Client: The target is an ATP-binding protein from Chloroflexota, possibly just one domain of it. Where does the antibody Fv sit?

Consultant: Mainly on a helix with exposed hydrophobic side chains and the strand that follows it. Every structure and outcome here comes from structure prediction, with no binding measured.

Client: The target sequence is: MSVNDRLVIDSRTEEIVRARDWLAEQAIRAKFSRETVGDLKLALTEAVSNVVCHSYDSEPGHQIILSLSVDDEALILTIRDFGRPFDVSLYQPPDLNKLHEGGYGVFLIHSLMDQVDYDTSSGAGATLTLVKRRSKNPSIGQVGEHT

The starting binder is: VH: QVQLQQSGPGLVKPSGTLSLTCAVSGASKNSIYVWSWVRQSPGRGLEWIGGIYFSRSTNYSPSLKSRVTMSVDQPKNQFSLHLTSVTAADTAVYYCARGEGKNRYWGQGTLVTVSS VL: DIQLTQSPSSLSVSVGDRVTITCRASQAIRILLAWYQQKPGKAPKLLLYAASRLKSGVPSRFSGSGSGTDFTLTISSLQPEDFATYYCQHSGFQGFFGGGTKVEIK

In silico complex, binder last:
Amino acid sequence: MSVNDRLVIDSRTEEIVRARDWLAEQAIRAKFSRETVGDLKLALTEAVSNVVCHSYDSEPGHQIILSLSVDDEALILTIRDFGRPFDVSLYQPPDLNKLHEGGYGVFLIHSLMDQVDYDTSSGAGATLTLVKRRSKNPSIGQVGEHT
Amino acid sequence: QVQLQQSGPGLVKPSGTLSLTCAVSGASKNSIYVWSWVRQSPGRGLEWIGGIYFSRSTNYSPSLKSRVTMSVDQPKNQFSLHLTSVTAADTAVYYCARGEGKNRYWGQGTLVTVSS
Amino acid sequence: DIQLTQSPSSLSVSVGDRVTITCRASQAIRILLAWYQQKPGKAPKLLLYAASRLKSGVPSRFSGSGSGTDFTLTISSLQPEDFATYYCQHSGFQGFFGGGTKVEIK
């Protein structure tokens, strides 16, 4: 069963609640577990916060386009912005000798998702793609496999 | 199906340079990834040597930083380790590893012996 | 630097026993901790990511908990194939490992 949906939000941190509720509703309807819904909400929160704070420099009035595609294999969430993209070749991490809970956003997204793609090839902003695959059923011939 | 294949000599002279290469197949084109090298001396634990992040930033273990370099050859899908001024203490099994999202892939391991 | 202190360094146990291994980070790392199993001559095998999430194909007798600085790996009923060495690893900028816990047959 497939789902395709789209939500456009403003570049304000207050909009994160709306985006999170929208994503949770769709993921629950698509029968993802409570744990997976939690992971998606956390990843979305970090991703949208990065767009607001870094791509749009905390300036309101800009678009963030959230697109959702769900099928029997995976949930695919894209977060499209038209702000200042990170050129990944120029990105420098913070001081690696002092790490805080607040500095872990990109690693959290990476750790919770099956795949993370970042695409700036359009020349006008960026698209972050987050993939969460459905849990695999145990194989009849292979004992002990499960999500 | 991400697969990692290691190559490089298994014997290095003291004071020489240890050089290993890891080739990846099956990786996604736009994937955000983390490359790393990890080693394990005989009978000891796993030691993180360092890595290269999707941002091209490198991060090396402080104890090895002065002797280690890592590089990515993107057209060849290769990730390399160079460790200079080796001693017997650098004798270990060396693993490359690649993180893509929550998944972690490991090379087969290469035993490198530092001996005269 | 993030240091991970793993305890105990070894365990002598029997099949069917409950096994608990702890890992303490020198500073808060949220849930950015992985657990690995390693058997002699093999590369490490990921068991758990993000502190408590089971990797696909890992038996449900393995579980993990924790956030911040204190993390636990539990094997609820040890099986013969579980005799191995276990490591925690930080999943952030610095990928340091804990010292390892060797789980041996009593």

Consultant: Numbering is sequential along each chain. HC and LC mark the binder's heavy and light chains, and the parent sequence is the best design so far.

Client: In the first round, would S to R at HC position 28 outcompete the parent sequence?

Consultant: Yes, plausibly, by the prediction. In CDR-H1, serine hydrogen-bonds to target Q115. Arginine rests against Q115 and forms a salt bridge with target D117, so its reach and positive charge probably suit this strand. The replacement is kept.

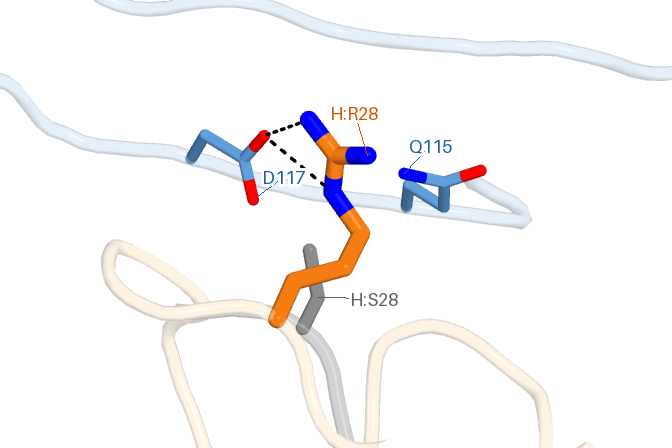
HC S to R at position 28 near target Q115 and D117, with the old side chain gray, the new orange and target residues blue. Throughout, dashed lines are the polar contacts of just the one model drawn; only those that persist from model to model count as bonds in the text.

Client: Would F to L at LC position 93 bind less well?

Consultant: No, about as well in the model. This CDR-L3 phenylalanine lies against target P93 and F107. Leucine keeps only F107, suggesting the ring is dispensable. The parent sequence stands.

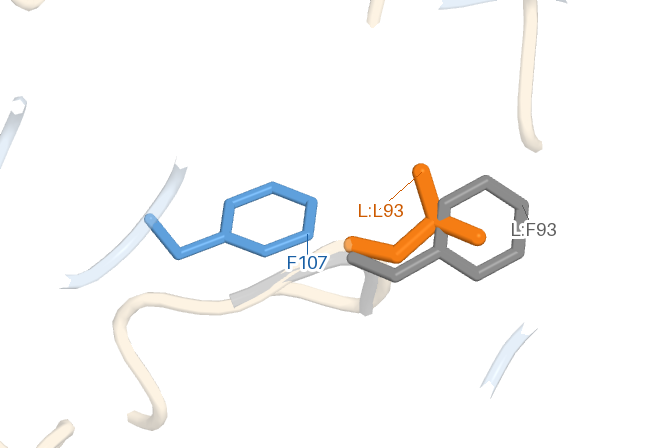
LC F to L at position 93 beside target F107.

Client: Do Y to L at LC position 49 and G to D at LC position 92 strengthen binding?

Consultant: No, predicted binding gets weaker, so neither is kept. Framework position 49 grazes target S111 either way, but leucine loses a faint touch on target K132. In CDR-L3, aspartate presses against target F107, which glycine only brushed. Charge against an aromatic face may be costly, though either replacement could be responsible.

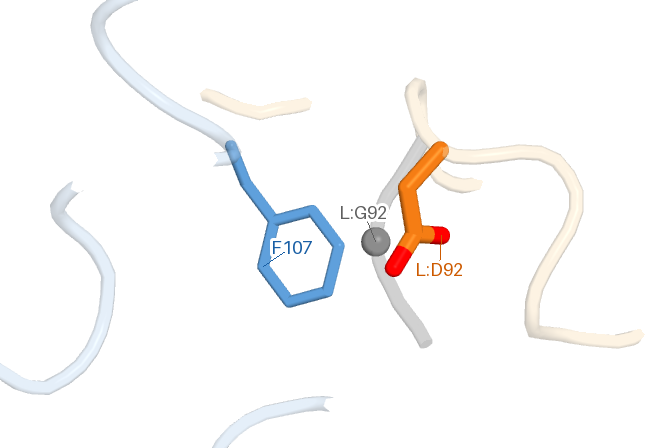
LC G to D at position 92 beside target F107.

Client: True or false: S to W at LC position 56 would favor binding.

Consultant: False; predicted binding is essentially unaffected. Both side chains only skim target K136, so this CDR-L2 position seems peripheral. Serine stays.

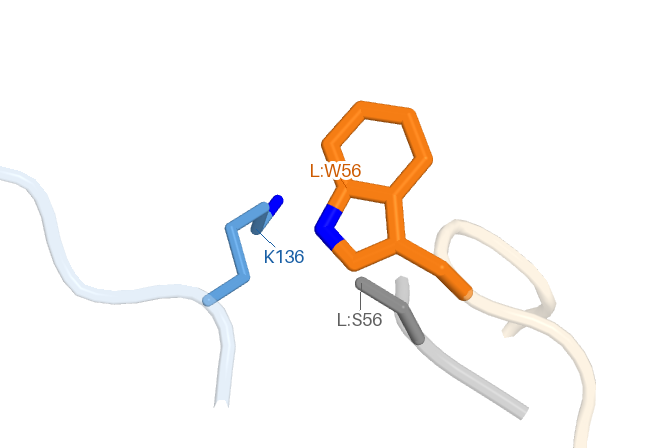
LC S to W at position 56 near target K136.

Client: What is your estimate for that same replacement together with R to F at LC position 30?

Consultant: The pair preserves binding, by this estimate. In CDR-L1, phenylalanine gives up arginine's salt bridge to target E46, keeps target Y104 and adds L108. Tryptophan now leans on target K136. Hydrophobic contact may offset the lost charge pair. Neither is carried forward.

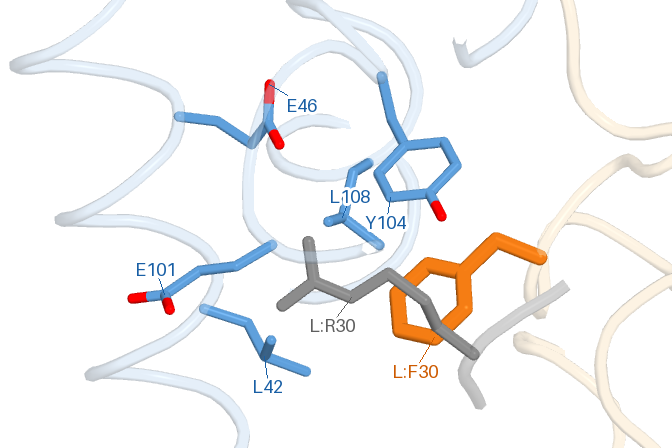
LC R to F at position 30 among target L42, E46, E101, Y104 and L108.

Client: Would I to L at HC position 32, with R to F at LC position 30, outcompete the parent sequence?

Consultant: Yes, the model suggests so, and both are kept. The CDR-H1 leucine retains isoleucine's backbone hydrogen bonds to target H110 and V116 and its packing against those residues and Y118, while also reaching V106. Phenylalanine again gives up target E46, now covering L42, Y104 and L108. The previous tie hints that leucine matters, but it is never tested alone.

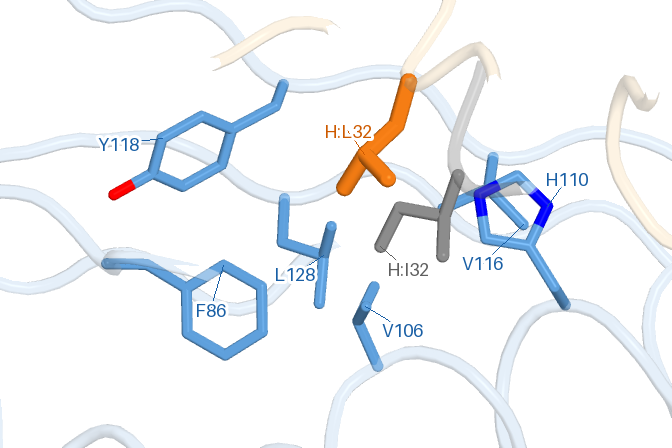
HC I to L at position 32 among target F86, V106, H110, V116, Y118 and L128.

Client: Would G to S at HC position 101, with L to D at LC position 32, bind less well?

Consultant: Yes, far less well by prediction, and both are dropped. The model finds no reliable placement, so the new contacts are unknown. The CDR-H3 glycine's backbone bonds to target H110, and the CDR-L1 leucine sits against target Y104, F107 and L108. Burying a charge there is a likely penalty, though serine may contribute.

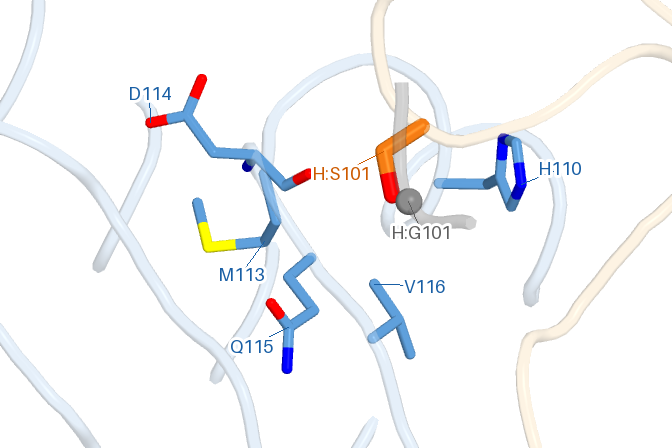
HC G to S at position 101, with target H110 and M113 to V116.

Client: Do S to N at HC position 57 and G to T at HC position 101 strengthen binding?

Consultant: No, computed binding gets much weaker, and the parent sequence stands. In CDR-H2, asparagine keeps serine's hydrogen bond to target D87 and adds contact with S89. Threonine keeps the H110 bond and contacts target M113 through V116, but neighboring HC K102 loses its backbone bond and packing with M113. Both pairs that replace this glycine fare badly, so space may be tight.

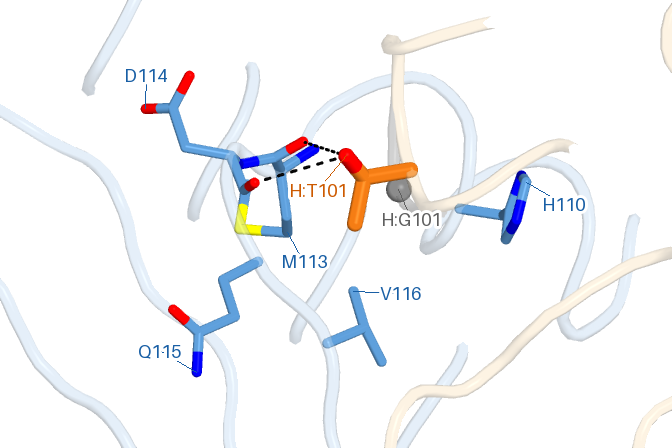
HC G to T at position 101, with target H110 and M113 to V116.

Client: True or false: R to S at HC position 28, with I to Y at LC position 31, would favor binding.

Consultant: False; the prediction strongly disfavors it, so neither is kept. Serine reduces the salt bridge with target D117 to a hydrogen bond. The CDR-L1 tyrosine adds target L112 to isoleucine's L108 contact, but LC F30 loses L108. Undoing the first round's gain probably hurts, and the larger ring may crowd its neighbor.

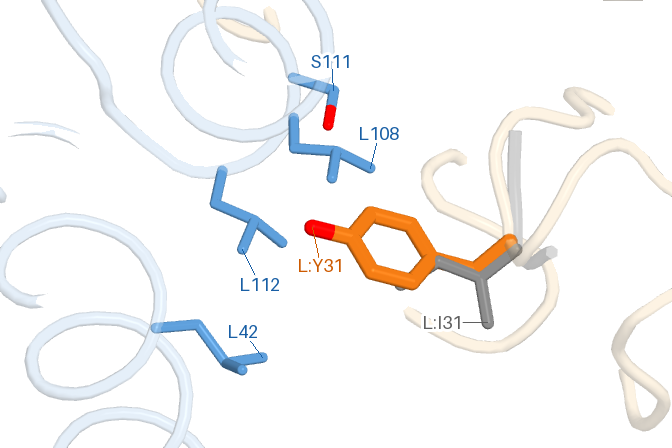
LC I to Y at position 31 near target L42, L108, S111 and L112.

Client: Does S to D at HC position 57 strengthen, weaken or preserve binding?

Consultant: Preserves it, by this estimate. Aspartate loses the hydrogen bond to target D87 and sits near that like charge, while touching target S89. The position seems tolerant, which points suspicion toward threonine in the eighth round. Serine stays.

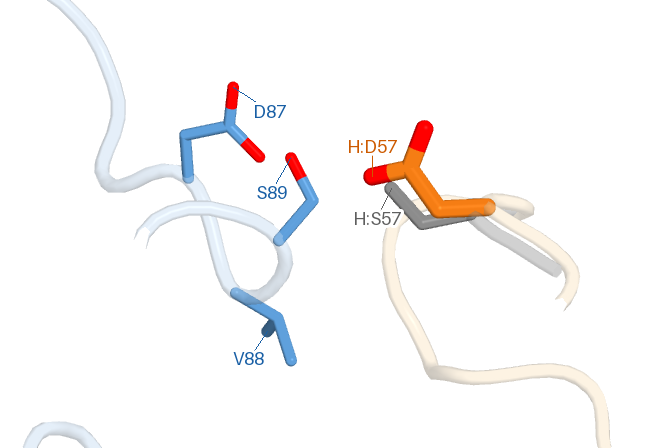
HC S to D at position 57 near target D87, V88 and S89.

Client: Would N to M at HC position 30, with S to T at HC position 31, outcompete the parent sequence?

Consultant: No, it is predicted to lose heavily, and both are discarded. Asparagine pairs backbone to backbone with target Y118 and touches D119; methionine holds no lasting contact. Position 31 drifts from brushing target V116 and D117 to brushing V88. The binder shifts and HC L32 loses its V116 backbone bond, suggesting that CDR-H1 comes unpaired from the strand.

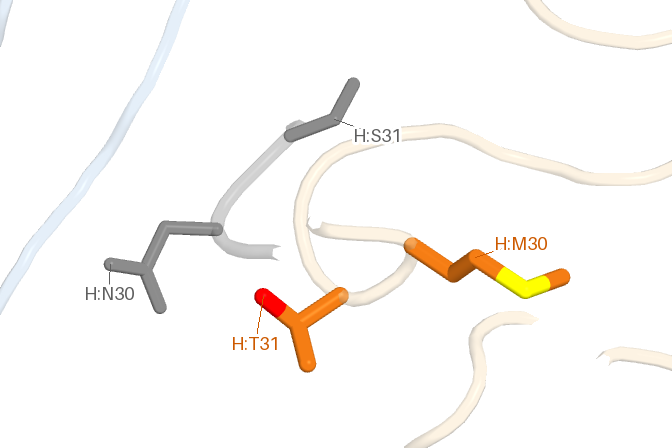
HC N to M at position 30 and S to T at position 31, with no target residue close enough to draw.

Client: Would I to E at LC position 29 bind less well?

Consultant: Yes, less well in the model, so isoleucine stays. Neither residue at this CDR-L1 position touches the target consistently. HC L32 loses target V106, but the contacts offer no clear explanation.

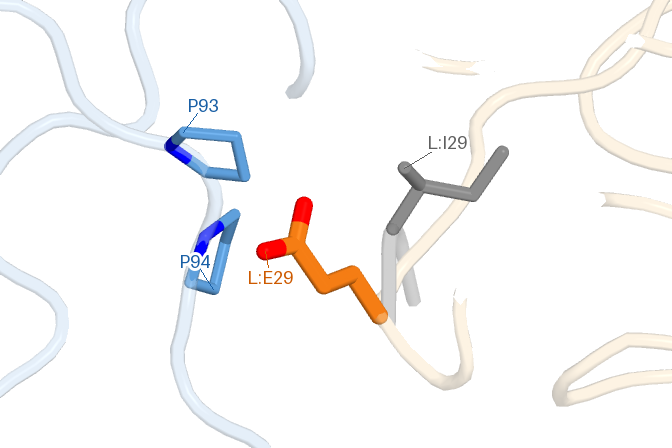
LC I to E at position 29, with target P93 and P94.

Client: Do N to S at HC position 30 and L to Y at HC position 32 strengthen binding?

Consultant: No, modelled binding gets much weaker, and neither is kept. Serine lacks the backbone bond to target Y118. Tyrosine reaches target V88 but loses Y118 and the H110 hydrogen bond. The binder shifts, and HC R28 loses its salt bridge while nearing the like-charged target R133. Either tyrosine's bulk or the loss of asparagine could unseat the loop.

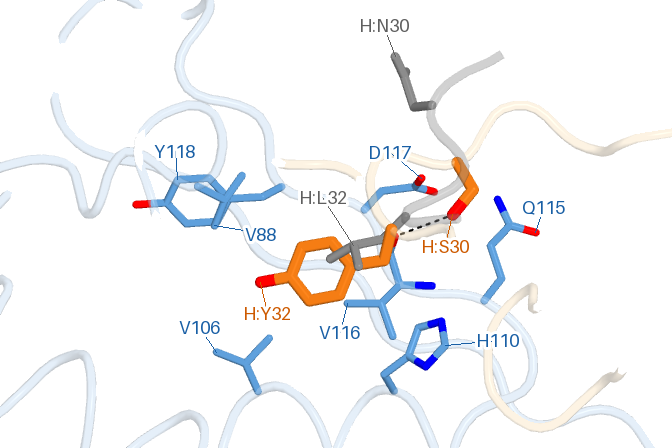
HC L to Y at position 32 and N to S at position 30, near target V88, V106, H110 and Q115 to Y118.

Client: True or false: Y to S at LC position 49, with K to Q at LC position 55, would favor binding.

Consultant: True, as predicted, and both are kept. Where tyrosine only grazed target S111 and K132, serine hydrogen-bonds to the S111 backbone, and LC A50 settles against S111. A small polar side chain may allow a closer approach. Position 55, in CDR-L2, makes no persistent contact either way, though its share cannot be separated.

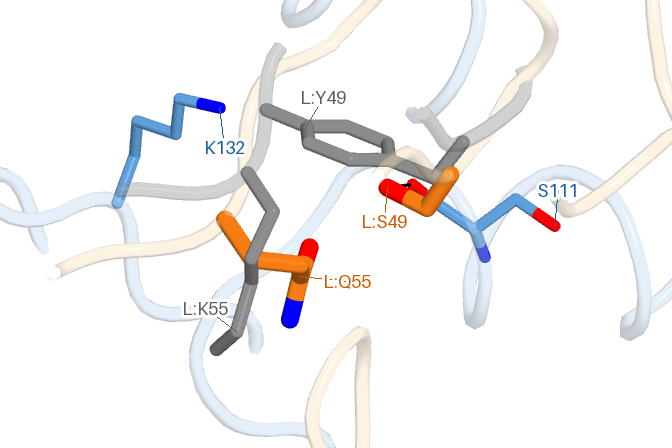
LC Y to S at position 49 and K to Q at position 55, with target S111 and K132.

Client: What is your estimate for S to F at LC position 91?

Consultant: It preserves binding, by this estimate. This CDR-L3 serine skims target F107 and S111, whereas phenylalanine lies against F107 and H110. HC F54 loses target V88, so gains and losses may cancel. Serine stays.

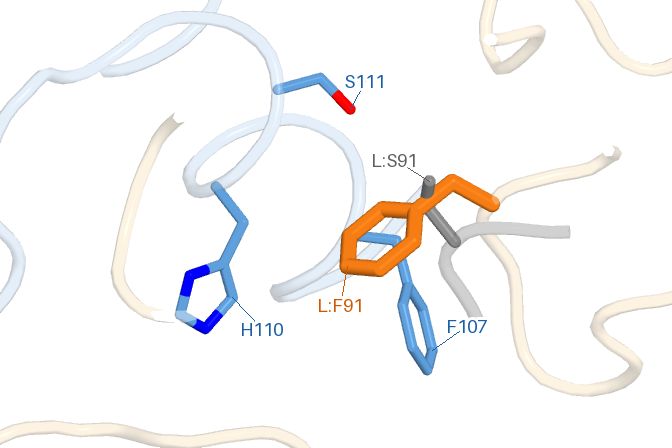
LC S to F at position 91 near target F107, H110 and S111.

Client: Which design is best overall?

Consultant: The one carrying HC R28 and L32 with LC F30, S49 and Q55. It is predicted to bind far better than the start, with a confidently modelled interface.

Its sequence is: VH: QVQLQQSGPGLVKPSGTLSLTCAVSGARKNSLYVWSWVRQSPGRGLEWIGGIYFSRSTNYSPSLKSRVTMSVDQPKNQFSLHLTSVTAADTAVYYCARGEGKNRYWGQGTLVTVSS VL: DIQLTQSPSSLSVSVGDRVTITCRASQAIFILLAWYQQKPGKAPKLLLSAASRLQSGVPSRFSGSGSGTDFTLTISSLQPEDFATYYCQHSGFQGFFGGGTKVEIK

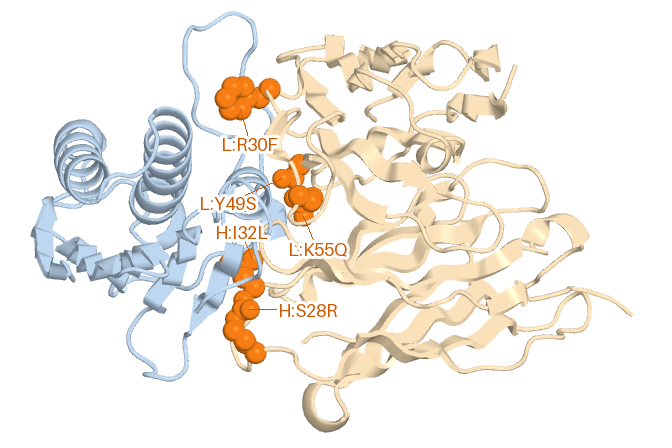
The final complex, with the target pale blue, the binder pale orange and the changed side chains as orange spheres.

Client: What does this target want from a binder?

Consultant: Along the target strand, the predictions favor a positive HC R28 facing D117, HC N30 pairing with the Y118 backbone, and an aliphatic HC L32 against V106, H110, V116 and Y118. HC F54 covers target F86, V88, V106 and Y118. At the helix end, they favor a compact HC G101 beside HC K102, which makes a salt bridge with target D114.

Over target Y104, F107 and L108, they favor hydrophobic side chains such as LC F30, I31, L32 and F93. Nearby, small polar LC S49 meets target S111, and LC R53 pairs with target D39.

They argue against glutamate at LC position 29 and, on evidence from paired replacements, against acidic residues facing F107, enlarging HC G101, replacing HC N30, or tyrosine at HC position 32 or LC position 31. Extra contact alone often brings no predicted gain.